# A minibinder against a DUF952 protein

A phenylalanine sits midway along a strand of the target, a DUF952 domain-containing protein from Bacteroidota. That strand and its surroundings form the site for a 79-residue minibinder. Every structure and outcome here is computed, and none rests on a binding measurement.

Target sequence: MESDFIYHVTTPEKWAEAQTKGQFEADSLVTEGFIHCSTEAQVAGVLERYYQGQTGLIKLKIEKSKVERPLIFELAGSIDEVFPHIHGAINLDAIVDVTPI

Starting binder: MFVINDGDLRVELMIVDQDKDEYYASFRLFHNGKKHAFRARFTLDGDVLSLSGELPEALRKRAERIARELLRQYLEANQ

Folding the sequences together gives this model.
């Protein structure tokens, strides 16, 4: 069954900035044009590949149907796997839960 | 399922998604034993708006032409 949710791993600092700005942004939006997200099953692999040894991370739970900017499933060439990408800042009302990792 | 072999290139269509008036598609391209991943945005009529991802410059025109044909085949199969 297809999930209603996707996830983004980030820091409490970035989340606090988003709440002040009124939308969530990530550095990849500038460098690549989209924000990297994951399905639930993909989160563990993201942590292993990109966040080894880091603590204090949080997971943003994003409701797909509430995302205002284009949400596109695309091939991430470095790991040859399809991931959800949001091509723009994430509207805060699409972020429905924030949990520690 | 959707693959074109064109000389020394093999290009596979991996996924097509749509947002409003554009198609977004991802491709694998194999050339000289190397694998590349690239993405393309298209109009609903199948014209290429942009290519992005890991794609050697020398291969861009060939990749674009093949990507258009793969999208055309995909859309025909799903009408």
């Amino acid at each position: 069954m297809e999930s209603d949710f996707i996830y983004h791993v980030t820091t409490p600092e970035k989340w606090a900035e988003a709440q002040t700005k009124g939308q969530f942004e990530a550095d990849s939006l500038v460098t690549e044009g989209f924000i990297h997200c994951s399905t639930e099953a993909q989160v563990a692999g993201v942590l292993e590949r990109y966040y080894q040894g880091q603590t204090g991370l949080i997971k943003l739970k994003i409701e797909k149907s509430k995302v205002e900017r284009p949400l596109i499933f695309e091939l991430a060439g470095s790991i040859d796997e399809v991931f959800p990408h949001i091509h723009g800042a994430i509207n805060l009302d699409a972020i429905v839960d924030v949990t520690p990792i | 399922m959707f693959v074109i072999n064109d000389g020394d290139l093999r290009v596979e269509l991996m996924i097509v998604d749509q947002d409003k008036d554009e198609y977004y598609a991802s491709f694998r391209l194999f050339h000289n034993g190397k694998k590349h991943a690239f993405r393309a945005r298209f109009t609903l009529d199948g014209d290429v708006l942009s290519l992005s991802g890991e794609l050697p410059e020398a291969l861009r025109k060939r990749a674009e032409r093949i990507a258009r044909e793969l999208l055309r085949q995909y859309l025909e199969a799903n009408q």

The phenylalanine is target F73, in the strand running from L71 to L75. All mutations are in the binder. Each mutant is compared with the template, the best design so far, and its mutations carry forward only if it becomes the new template.

## Binder strands 2, 3 and 4

Problem: If D17F goes into the binder, is the predicted complex more or less stable?

Solution: Less stable. Binder D17, on strand 2, hydrogen-bonds to the backbone of target F73. A phenylalanine side chain cannot make that bond, which may explain why the mutant has no reliable placement on the target.

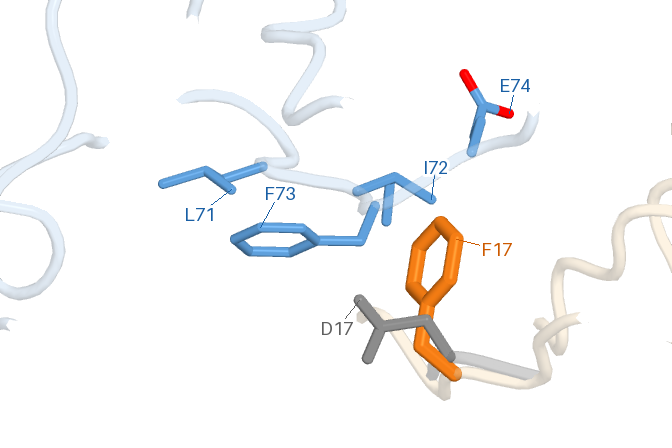
D17F is overlaid on the template's pose near target I72 and F73, with the old side chain gray, the new one orange and target residues blue. The close-ups each come from a single predicted structure, whose polar contacts are dashed; some don't hold up in repeat predictions, and the text doesn't count them.

Problem: Is Y24L predicted to be harmful or helpful to the complex?

Solution: Harmful. Binder Y24, on strand 3, rests against target I72 and H87. With leucine, the binding arrangement is uncertain. Although hydrophobic, leucine probably lacks the reach and flat surface that suit this patch.

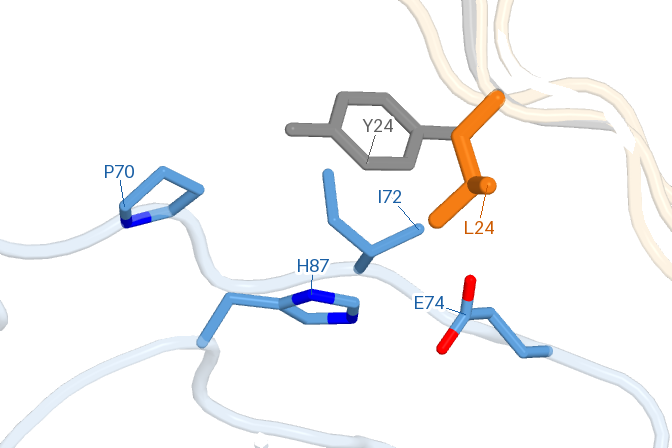
Y24L is laid onto the template's pose beside target I72 and H87.

Problem: What is the expected binding outcome of I15W with R39L?

Solution: Probably diminished binding. Binder I15 touches target F73, while binder R39, on strand 4, lies against target E74 and hydrogen-bonds to the backbone of target L75. The mutant does not dock convincingly. Tryptophan's bulk, the loss of arginine's polar end, or both could be responsible.

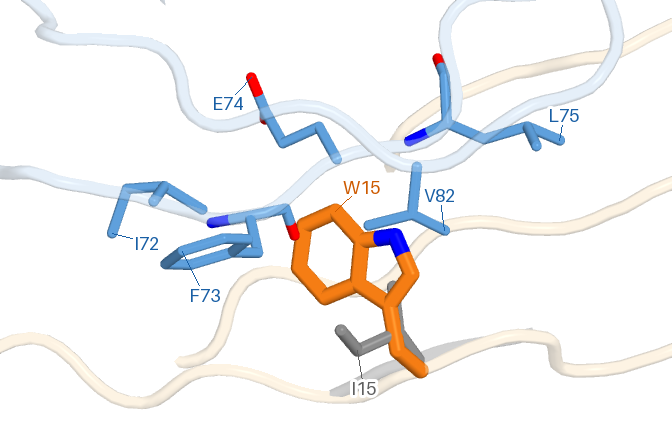
I15W is superimposed on the template's pose near target F73 and V82.

Problem: Do the predictions say that D17E with E54K improves or worsens binding?

Solution: It improves predicted binding, and both mutations enter the template. Binder E17 keeps the hydrogen bond to the backbone of target F73 and, being longer, also reaches target I72. Binder loop position 54 makes no lasting target contact before or after. The contacts point toward E17, but the paired change cannot establish which mutation matters.

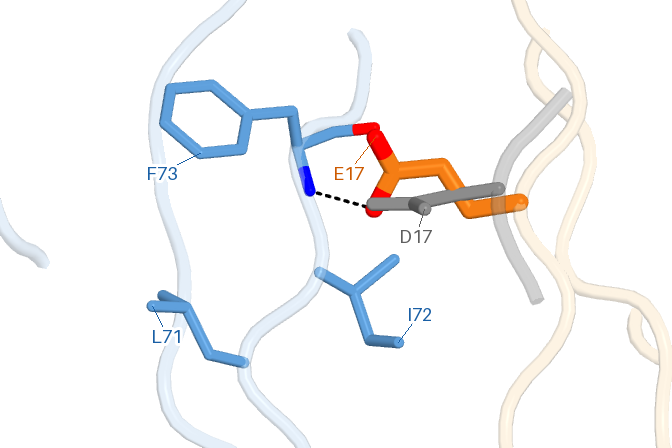
D17E is shown with target L71, I72 and F73.

## The target strand and nearby D80

Problem: Is the E17G and K35T mutant expected to bind more tightly than the template?

Solution: No; predicted binding is much weaker. Glycine removes the side chain that meets target I72 and F73, and may loosen strand 2. Threonine cannot replace the salt bridge from binder K35 to target D80. Either loss could explain why no clear binding mode emerges.

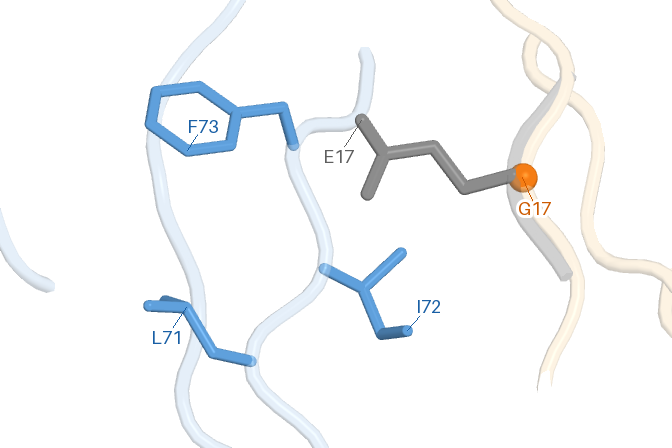
E17G is overlaid on the template's pose beside target I72 and F73.

Problem: With I15H and R39W in the binder, is the modelled complex more or less stable?

Solution: Much less stable. In this template, binder I15 contacts target V82, and binder R39 meets target F34, E74 and the L75 backbone. Histidine brings polarity to a hydrophobic contact, and tryptophan replaces a flexible, charged side chain with rigid rings. The mutant's placement is too uncertain to separate these effects.

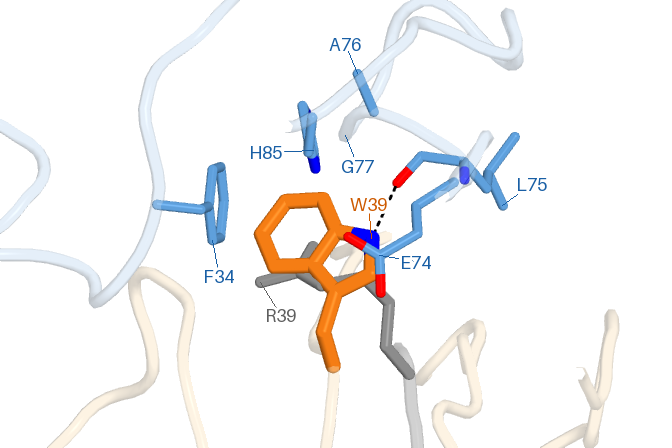
R39W is shown among target F34, E74, L75 and H85.

Problem: Is E17K with A37V computed to harm or help the complex?

Solution: It harms it greatly. Lysine reverses the charge of the residue bonded to the backbone of target F73. Valine adds bulk where binder A37 fits against target L75. Disrupted bonding and crowding are both plausible, though there is no dependable mutant complex to inspect.

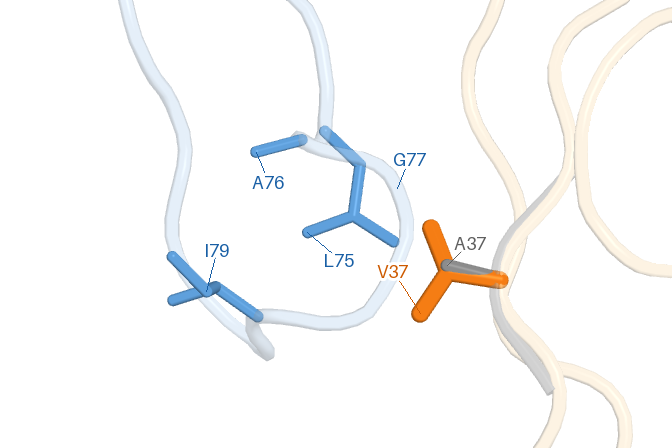
A37V is laid onto the template's pose near target L75, A76 and G77.

Problem: What binding outcome is expected from I15N with K35D?

Solution: Probably greatly diminished binding. Asparagine offers a polar amide where binder I15 meets hydrophobic target V82. Aspartate replaces the salt bridge to target D80 with likely repulsion. The mutant finds no settled position, and either mutation could contribute.

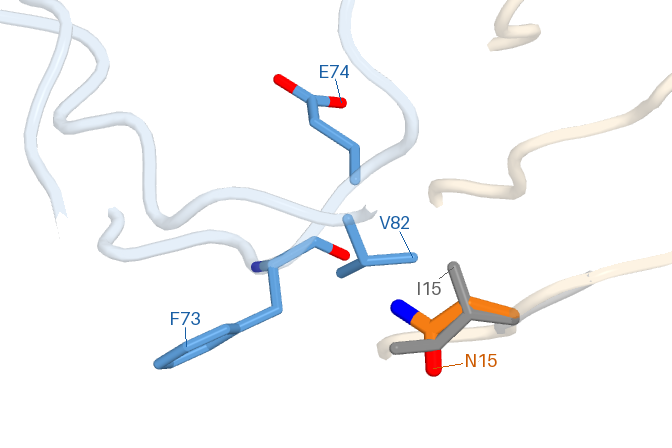
I15N is superimposed on the template's pose near target F73 and V82.

## Around target I72, E74 and L75

Problem: Can you tell whether Y24R with R39I improves or worsens predicted binding?

Solution: It worsens it sharply. The binder gives up the aromatic ring against target I72 and H87, along with the arginine that reaches the backbone of target L75. No trustworthy arrangement results, and the cost cannot be divided between the mutations.

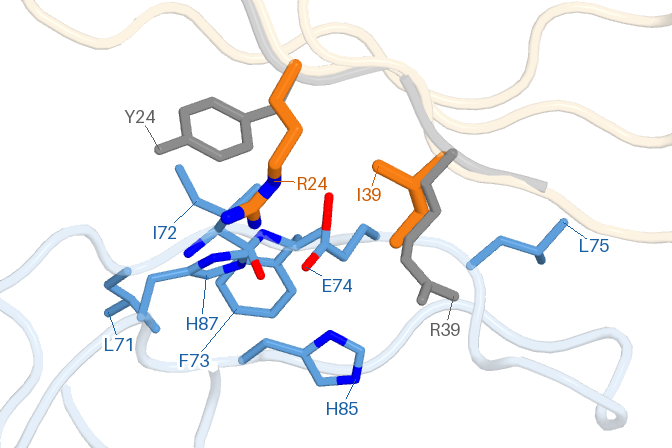
R39I and Y24R are overlaid on the template's pose with target I72, E74, L75 and H87.

Problem: Is the R39Y mutant predicted to bind more tightly than the template?

Solution: No, predicted binding is essentially unchanged, so the template keeps R39. Tyrosine preserves contact with target F34 and E74 and the L75 backbone hydrogen bond, and adds packing against target L75 and H85. Binder S52 now meets target F34, and binder G53 and K54 engage target E32. However, binder D19 leaves target P70, and binder S26 and A37 stop packing against target L75. Gains and losses appear to cancel.

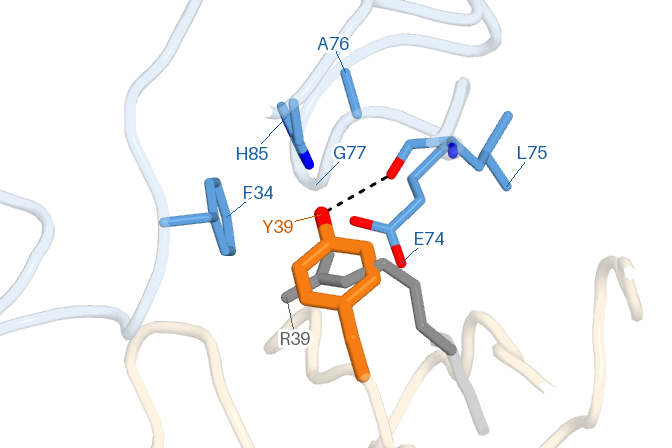
R39Y is shown with target F34, E74, L75 and H85.

Problem: If M14I and Y24S go into the binder, is the computed complex more or less stable?

Solution: Far less stable. Binder M14 lies against target L75, and isoleucine offers a different hydrophobic shape. Serine is probably too small to span target I72 and H87 as tyrosine does. With both changed and the docking unresolved, this says little about M14I alone.

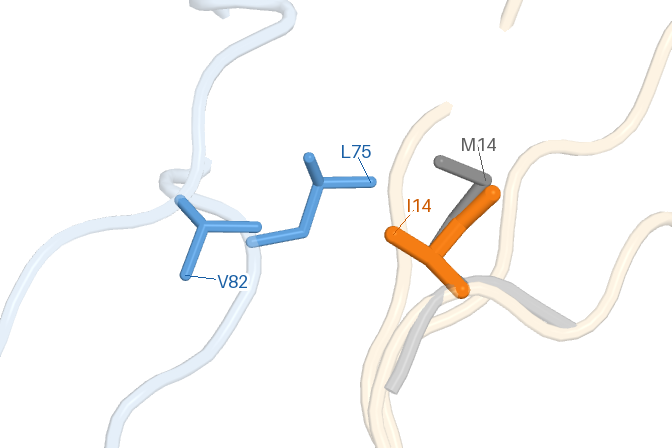
M14I is laid onto the template's pose beside target L75 and V82.

## Along binder strand 2

Problem: Is I15P with E17L expected to be harmful or helpful to the complex?

Solution: Very harmful. Proline replaces the isoleucine against target V82 and, lacking a backbone amide hydrogen, tends to disrupt strands. Leucine's side chain cannot hydrogen-bond to target F73. Either could account for the mutant's poorly defined placement.

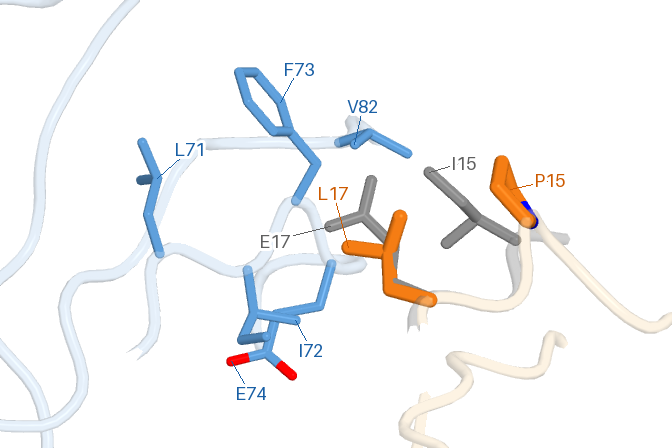
E17L and I15P are superimposed on the template's pose near target I72, F73 and V82.

Problem: What is the expected binding outcome of I15W alone?

Solution: Probably greatly diminished binding. Binder I15 fits against target V82, whereas the tryptophan mutant cannot be placed with confidence. I15W is therefore costly even without R39L. Hydrophobicity is not sufficient here, and the large indole may crowd the target strand.

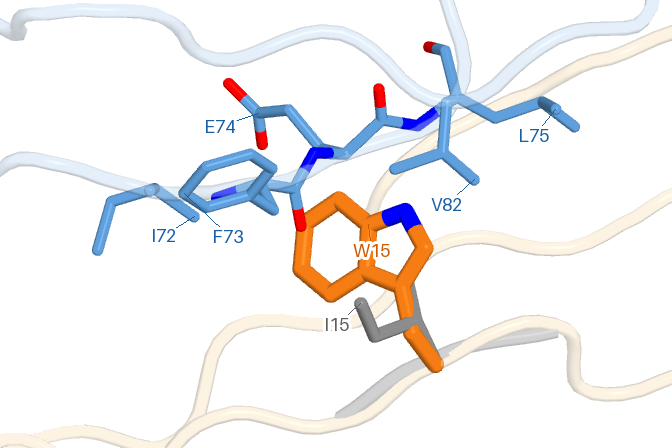
I15W is overlaid on the template's pose among target F73, L75 and V82.

Problem: Does I15D improve or worsen modelled binding?

Solution: It worsens it severely. Aspartate puts a charge where isoleucine touches target V82, and no credible binding mode remains. Shedding water from a carboxylate beside a nonpolar surface is costly. Together with I15W, this suggests that the position needs both moderate size and hydrophobicity.

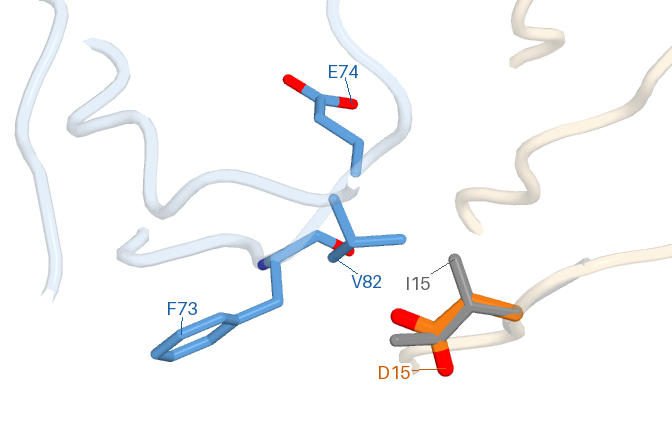
I15D is laid onto the template's pose near target F73, E74 and V82.

Problem: Does the D19W mutant bind more tightly than the template in the predictions?

Solution: Yes, it is predicted to bind more tightly, and it becomes the template. Binder D19 touches only target P70, while tryptophan spreads across target R69, P70, L71 and I72. Its broad rings seem well suited to the surface where the target's loop joins the strand.

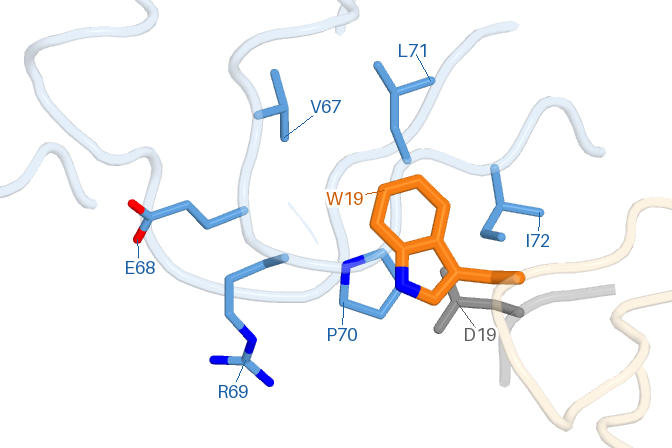
D19W is shown beside target R69, P70, L71 and I72.

Problem: With E17V in the binder, is the predicted complex more or less stable?

Solution: Much less stable. Binder E17 lies against target I72 and F73 and bonds to the latter's backbone, but valine holds no consistent target contact. Binder I15 also loses target F73, and binder W19 loses target L71. The glutamate thus seems to hold neighboring parts of strand 2 in place.

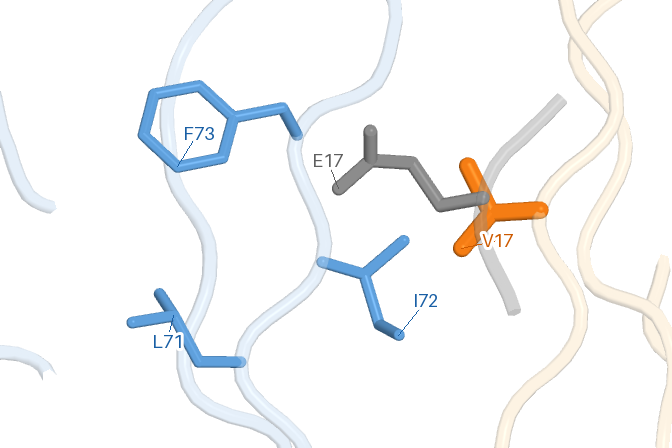
E17V is shown with target L71, I72 and F73.

Problem: Is M14V predicted to harm or help the complex?

Solution: It helps greatly, and V14 joins the template. Both methionine and valine contact target L75, and the mutant adds packing between binder R28 and target D80. That small difference hardly explains so large a gain. One possibility is that valine, which favors strands and is less flexible, steadies the binding surface.

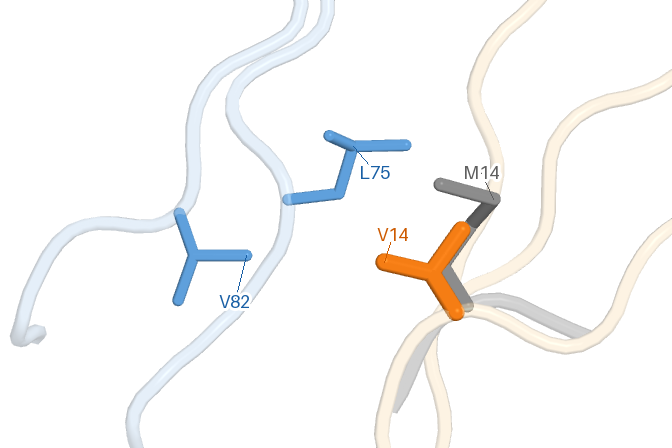
M14V is shown next to target L75 and V82.

Problem: What binding outcome is expected from V14L with W19Y?

Solution: Probably much diminished binding. Leucine only grazes target L75. Tyrosine keeps target P70 and I72 and hydrogen-bonds to the backbone of target E68, but gives up target R69 and L71. Although binder A37 gains target G77, binder I15 and E17 both lose hold of target F73. Strand 2 may sit less snugly, with neither mutation isolated as the cause.

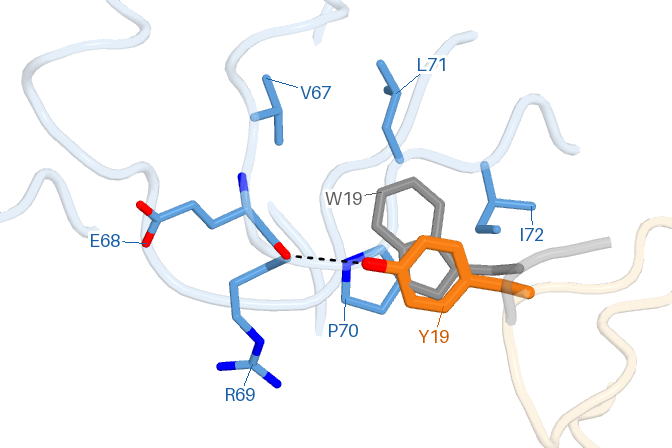
W19Y is shown near target E68, R69, P70 and I72.

## Binder strand 4 beside target E74

Problem: In the template carrying V14 and W19, does R39Y improve or worsen predicted binding?

Solution: It worsens it greatly. Tyrosine retains target E74 and the L75 backbone bond, and adds packing with target F34, L75 and H85. Binder Y24, R28 and A37 also gain target P70, L75 and G77, respectively. Yet binder I15 and E17 stop packing against target F73, and binder W19 loses target R69. Since R39Y is neutral in the earlier template, its cost here may come from disturbing the present fit of strand 2.

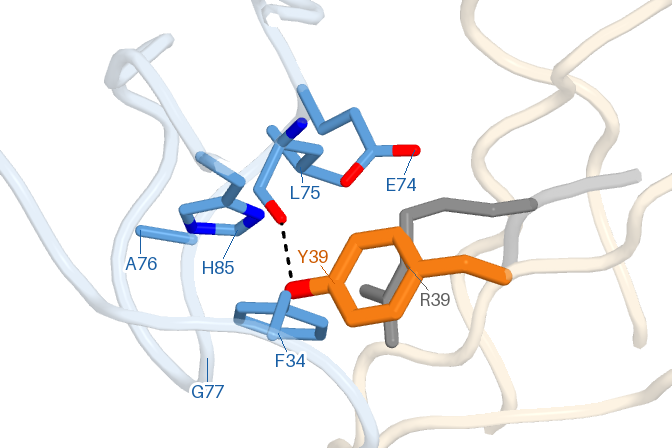
R39Y is shown among target F34, E74, L75 and H85.

## The whole interface

The best design carries M14V, D17E, D19W and E54K, and its predicted binding is far better than that of the starting binder. Its interface is modelled with confidence.

Final binder: MFVINDGDLRVELVIVEQWKDEYYASFRLFHNGKKHAFRARFTLDGDVLSLSGKLPEALRKRAERIARELLRQYLEANQ

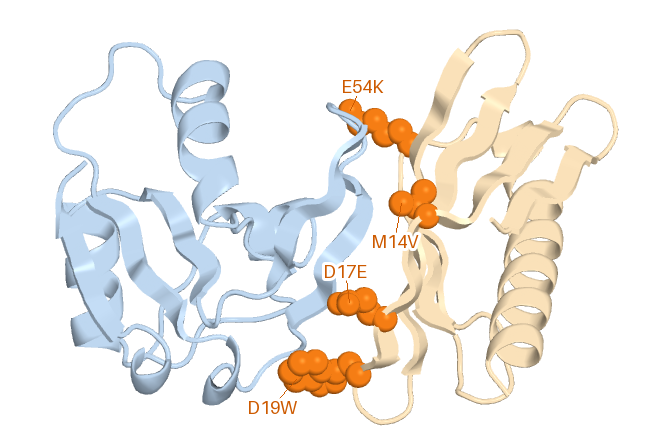
The final complex shows the target in pale blue and the binder in pale orange, with side chains that differ from the start as orange spheres.

The predictions favor a binder whose strand 2 closely follows the target strand. That means valine at 14 against target L75, isoleucine at 15 against target F73 and V82, glutamate at 17 bonded to the backbone of target F73, and tryptophan at 19 across target R69 to I72.

On the neighboring strands, the favored binder keeps aromatic Y24 against target I72 and H87, and positively charged R28 and K35 paired with target D80. Small binder residues S26 and A37 sit against target L75, whose backbone bonds to binder S26 and R39. Support for binder positions 26, 28, 35 and 37 comes mainly from contacts, since none is varied alone.

The predictions disfavor great bulk or negative charge at binder position 15, hydrophobic replacements at 17, and loss of the ring at 24. They also caution against extra packing at 39 when it comes at the expense of strand 2's fit against target F73.